Side-chain swaps in a minibinder against FanB

The target was the regulatory protein FanB from Escherichia coli.

Target sequence: MYIDNYLIMRKINMEETILSLTSYQLRPGKVDKKQFVLLIDVSSIRSYKVINALEDYFVNGKNRKEICDNHKINQGYLSLKIRELQDISLRIYNISHCI

Starting binder: NEIKKVIKKFKRIGSKVLSVAKDPNASKDAFILAYWDLQNLYDEVADSDIAKDPEVKKILKQLELMMIEILIKFAEKFQ

Here is the predicted structure of the unmutated complex.
Amino acid sequence: MYIDNYLIMRKINMEETILSLTSYQLRPGKVDKKQFVLLIDVSSIRSYKVINALEDYFVNGKNRKEICDNHKINQGYLSLKIRELQDISLRIYNISHCI
Amino acid sequence: NEIKKVIKKFKRIGSKVLSVAKDPNASKDAFILAYWDLQNLYDEVADSDIAKDPEVKKILKQLELMMIEILIKFAEKFQ
Repeated sequence: MYIDNYLIMRKINMEETILSLTSYQLRPGKVDKKQFVLLIDVSSIRSYKVINALEDYFVNGKNRKEICDNHKINQGYLSLKIRELQDISLRIYNISHCI
Repeated sequence: NEIKKVIKKFKRIGSKVLSVAKDPNASKDAFILAYWDLQNLYDEVADSDIAKDPEVKKILKQLELMMIEILIKFAEKFQ
């Protein structure tokens, strides 16, 4: 409530700001299968177990607990690998502006 | 000891995020990565078996507030 009034007075559009911060983010369930395969290929990730878990997250949109239970992966480890692919995607985006 | 692991991760990520928010020279990428770290931890914890624990709910609320702070600082600096 107080945050909303502050944002209006400063003319900050939270929806635009969120879009700006997340525009390059790989979104769960929204990553094309072909894109996912390419991301894995340029990564150091080679474990079939980990790759299948990440596919369930990024391509198929399954939640983290379901993925961890199904693939026998620790939640903290899954989060680390999710971030690893996010970092690669951002780096690829940044490089694309230099080519 | 799951809650202790979450507290430790929260403190580590929180420290990194606060340093970005206070750095007048922080890049757009630094803000993007800080927001993503908060979002990633929030989703991990909210989707976990301990999400209803009162101490964990406090951490989730603090993560929400930190995400809002990063959004405000980003907008003030880059928009």

Every structure and binding outcome here was computed, and none was measured.

Round 1. Glu76Lys likely made the binder tighter than the starting design, which had no reliable docking position. Lys76, in binder helix 3, formed no lasting contact with the target, so direct contacts did not explain the gain. This variant became the template, the best design so far, on which further swaps were made.

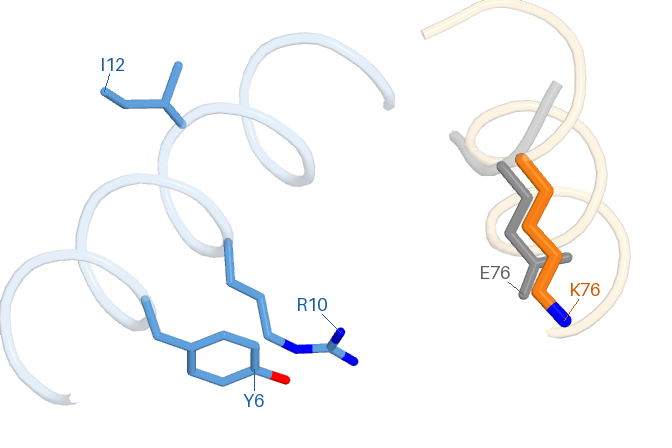
Glu76Lys with target Tyr6, Arg10 and Ile12, showing the old side chain in gray, the new one in orange and target residues in blue. The close-ups each come from a single predicted structure, whose polar contacts are dashed; the discussion ignores those that don't recur across predictions.

Round 2. With Glu44Lys, the modelled complex seemed far more loosely bound. Glu44, in binder helix 2, had rested against target Gln75 and hydrogen-bonded to target Ser79. After the charge reversal the binder's placement became uncertain, perhaps because lysine was repelled by this basic face of FanB. The template stayed.

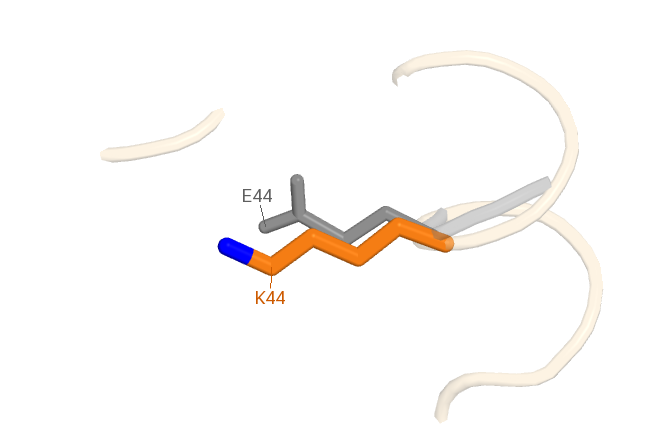
Glu44Lys, with the old binder laid onto the new pose and no target residue near enough to draw.

Round 3. Asp49Arg made predicted binding weaker. Asp49, in a binder loop, had formed a salt bridge with target Lys65, whereas the positively charged arginine found no steady partner. New contacts elsewhere, including binder Ile68 against target Leu7, apparently did not compensate, and the swap was dropped.

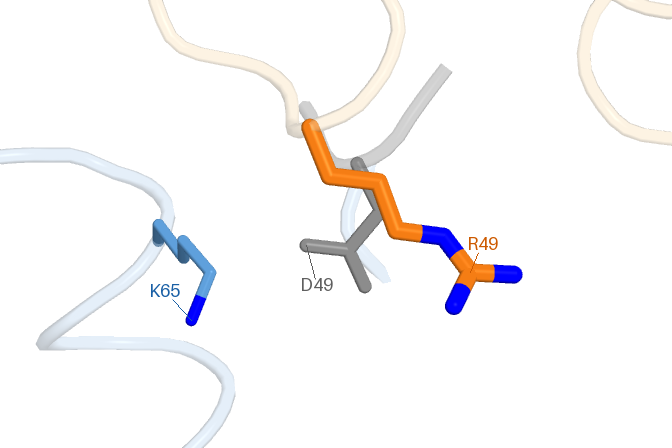
Asp49Arg with target Lys65.

Round 4. Leu33Asp was predicted to make a much looser binder than the template. Leu33, in binder helix 2, had lain against target Leu90. Aspartate left no convincing docked arrangement, probably because burying a charge against a hydrocarbon side chain is costly. Leucine was kept.

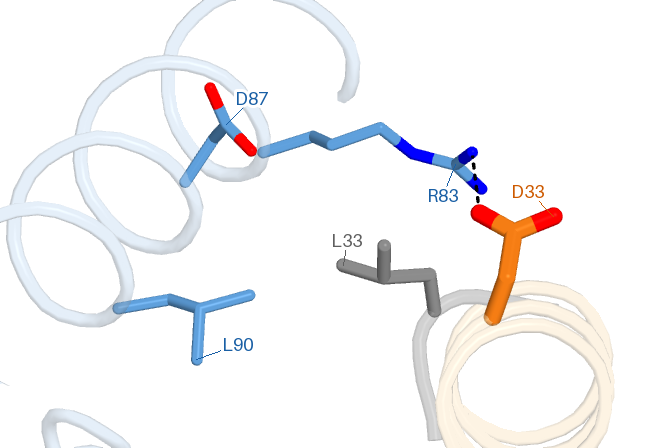
Leu33Asp with target Arg83, Asp87 and Leu90.

Round 5. With Ile32Val, the predicted complex seemed more loosely bound. Ile32, in binder helix 2, had touched target Leu21. Valine, one carbon smaller, may have filled that space less well, although the variant was placed too uncertainly to tell. Isoleucine remained.

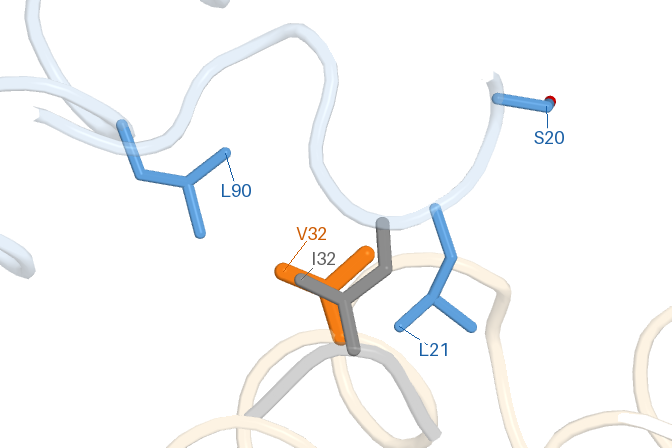
Ile32Val with target Ser20, Leu21 and Leu90.

Round 6. Trp36Gln made computed binding far weaker. Trp36, in binder helix 2, had nestled among target Tyr24, Gln25, Gln86 and Leu90 and hydrogen-bonded to the backbone of target Leu21. Glutamine gave no dependable docking, suggesting that a flexible amide could not replace the broad aromatic surface. It was discarded.

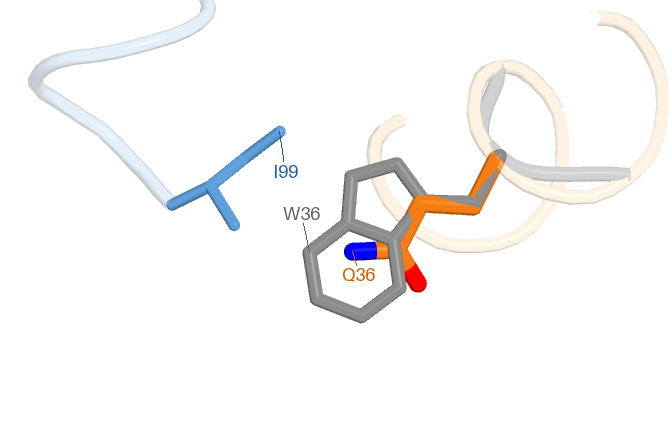
Trp36Gln with target Ile99, the old binder laid onto the new pose.

Round 7. Asp37Gln gave a binder expected to be much looser than the template. Asp37, in binder helix 2, had formed a salt bridge with target Arg83. Neutral glutamine could not supply that charge pairing, which may explain why the binder's position became doubtful. The template was unchanged.

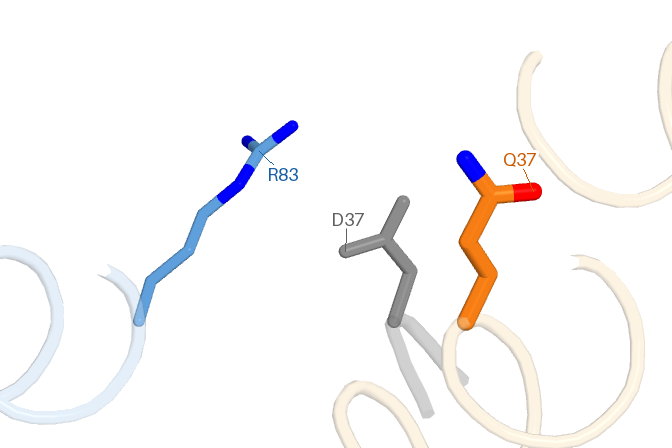
Asp37Gln with target Arg83.

Round 8. With Asp29Leu + Asp43Trp + Glu44Gln, the modelled complex seemed far more loosely bound. Along binder helix 2, Asp29 had hydrogen-bonded to target Asn94, Asp43 had leaned on target Arg64, and Glu44 had engaged target Gln75 and Ser79. No trustworthy arrangement emerged, and this round could not divide the blame. All three swaps were dropped.

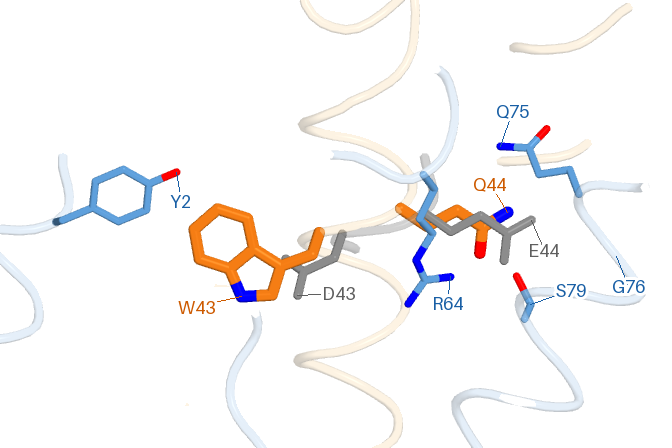
Asp43Trp + Glu44Gln with target Tyr2, Arg64, Gln75, Gly76 and Ser79.

Round 9. Asp29Asn + Trp36Phe + Ile68Met made predicted binding much stronger. Binder Asn29 kept the hydrogen bond to target Asn94 and added packing against target Leu90. Binder Phe36 lost tryptophan's hydrogen bond but still met target Gln25 and Gln86, and exchanged target Tyr24 and Leu90 for Ile82 and Arg83. Binder Ile32 left target Leu21 to cover the vacated pair. In binder helix 3, Met68 only grazed target Met14, where isoleucine had lacked a steady partner. The smaller ring may have let helix 2 seat better, but no swap was tested alone. All three entered the template.

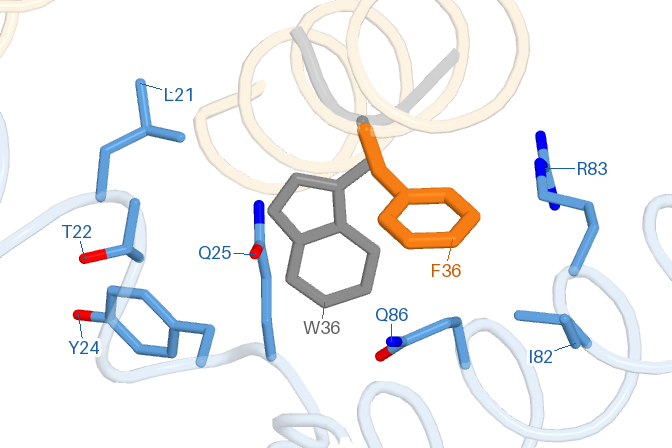
Trp36Phe with target Leu21, Thr22, Tyr24, Gln25, Ile82, Arg83 and Gln86.

Round 10. Ala75Leu was predicted to make a far looser binder than the new template. Ala75, in binder helix 3, had sat against target Thr17. Leucine kept that contact and reached target Asn13, but binder Phe36 lost target Ile82. The extra bulk may have shifted the interface, and it was not adopted.

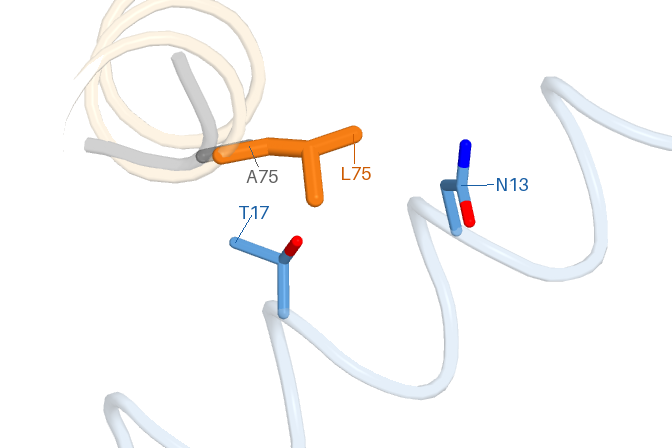
Ala75Leu with target Asn13 and Thr17.

Round 11. With Glu44Thr, the computed complex seemed more loosely bound. Threonine kept the hydrogen bond to target Ser79 and added one to target Arg64, but gave up glutamate's packing against target Gln75. Binder Asn29, Phe36 and Asp37 also lost packing, which perhaps outweighed the new bond. Glutamate stayed.

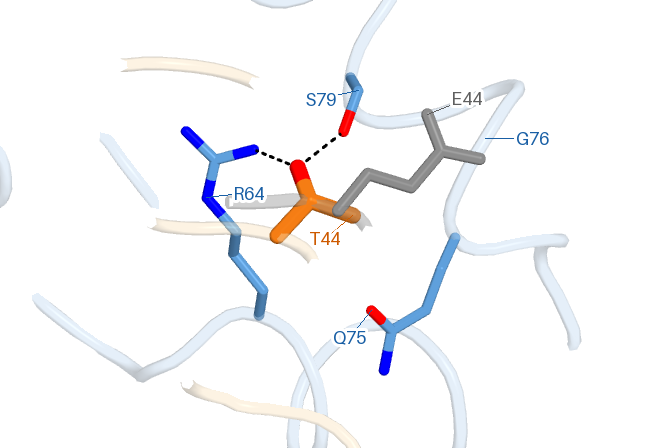
Glu44Thr with target Arg64, Gln75, Gly76 and Ser79.

Round 12. Asn40Ser made predicted binding far weaker. Asn40, in binder helix 2, had hydrogen-bonded to both target Arg64 and the backbone of target Ser79. Serine held only Arg64 and was probably too short to bridge these parts of the target. The swap was rejected.

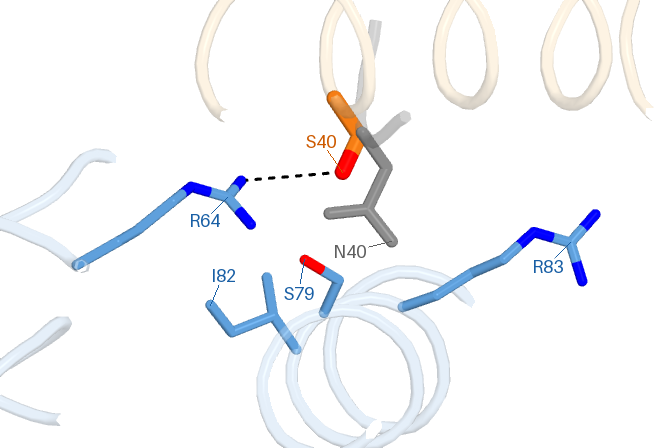
Asn40Ser with target Arg64, Ser79, Ile82 and Arg83.

Round 13. Ile32Phe gave a binder expected to be much looser than the template. Binder Ile32 had fitted against target Tyr24 and Leu90, whereas the variant could not be placed reliably. The rigid ring may have crowded a site that valine had underfilled in the earlier template. Isoleucine was retained.

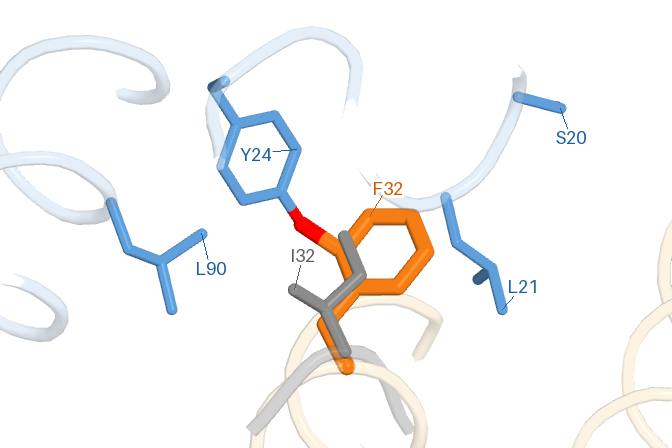
Ile32Phe with target Ser20, Leu21, Tyr24 and Leu90.

Round 14. With Asp43Trp alone, the modelled complex seemed far more loosely bound. Tryptophan lay against target Arg64 as aspartate had, but binder Asn29 and Ile32 lost target Leu90, and binder Phe36 lost target Ile82. Added bulk or lost negative charge may have unsettled helix 2. The template stood.

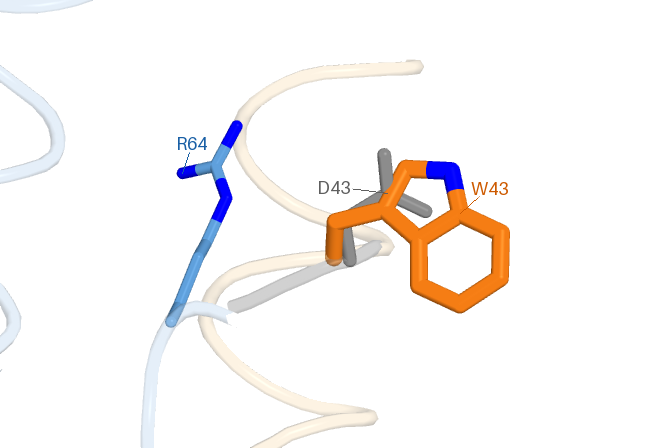
Asp43Trp with target Arg64.

Round 15. Asn40Asp made computed binding much weaker. The binder's links to target Arg64 and Ser79 gave way to an uncertain docking. Aspartate matches asparagine in size but lacks its side-chain hydrogen-bond donor. Together with the serine result, this suggested that the site needed both reach and a donor, and asparagine stayed.

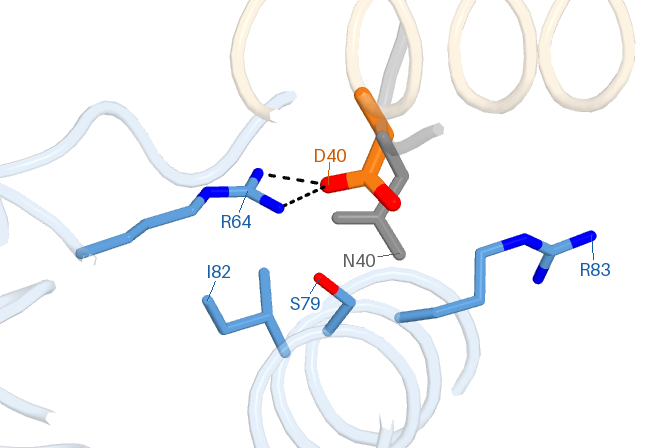
Asn40Asp with target Arg64, Ser79, Ile82 and Arg83.

Round 16. Asp37Asn was predicted to make a far looser binder than the template. Binder Asp37 had packed against target Arg83 in a salt bridge, and without it no clear binding mode emerged. Since both neutral amides had fared badly, the charge was probably what mattered. Aspartate was kept.

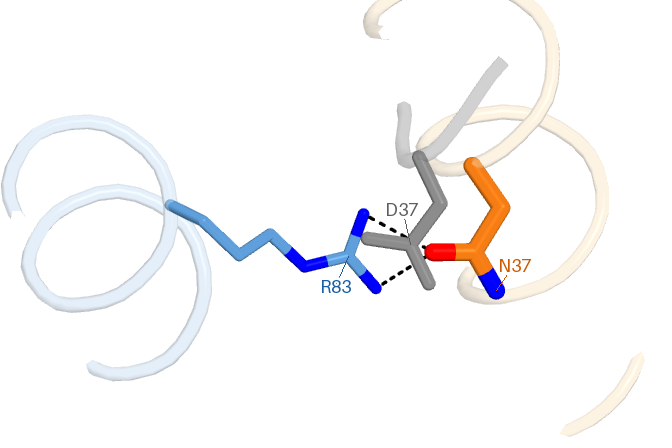
Asp37Asn with target Arg83.

Round 17. With Ala75Gly, the predicted complex seemed more tightly bound. Glycine only brushed target Thr17, where alanine had packed, while binder Ile72 gained contact with target Met14. Glycine usually costs helix stability, but here it may have allowed a closer approach, consistent with the poor result for leucine. The swap joined the template.

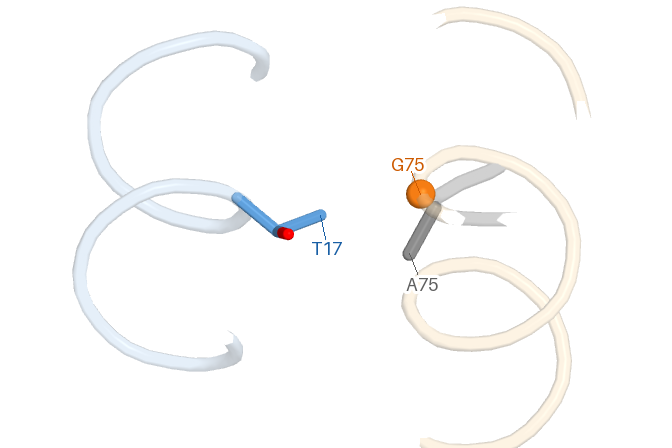
Ala75Gly with target Thr17.

The best design overall carried Asp29Asn + Trp36Phe + Ile68Met + Ala75Gly + Glu76Lys. It had a confidently modelled interface and was predicted to bind far more tightly than the start.

Final binder: NEIKKVIKKFKRIGSKVLSVAKDPNASKNAFILAYFDLQNLYDEVADSDIAKDPEVKKILKQLELMMMEILIKFGKKFQ

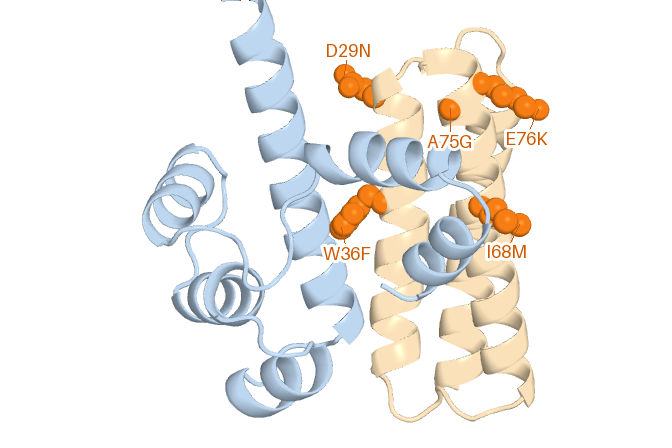
The whole final complex, with the target in pale blue, the binder in pale orange and side chains that differ from the start as orange spheres.

The predictions favored an interface carried by binder helix 2. Its nonpolar part used Ile32 and Leu33 against target Leu90 and an aromatic ring at position 36, with phenylalanine doing best in the company of binder Asn29 and Met68. Its polar part called for asparagine at 40 to bridge target Arg64 and Ser79, and for acidic side chains: Asp37 facing target Arg83, Asp43 beside target Arg64, and Glu44 at target Gln75 and Ser79. Binder Asp49 continued this pattern from the loop, pairing with target Lys65.

In binder helix 3, Leu71, Ile72 and Phe74 covered the target surface around Met14 and Leu21, though none was varied. The predictions favored glycine at 75 and, for unexplained reasons, lysine over glutamate at 76. They disfavored neutralizing or reversing the acids at 37, 43, 44 and 49, placing polar side chains at 33 or 36, resizing 32, shortening or charging 40, and adding bulk at 75.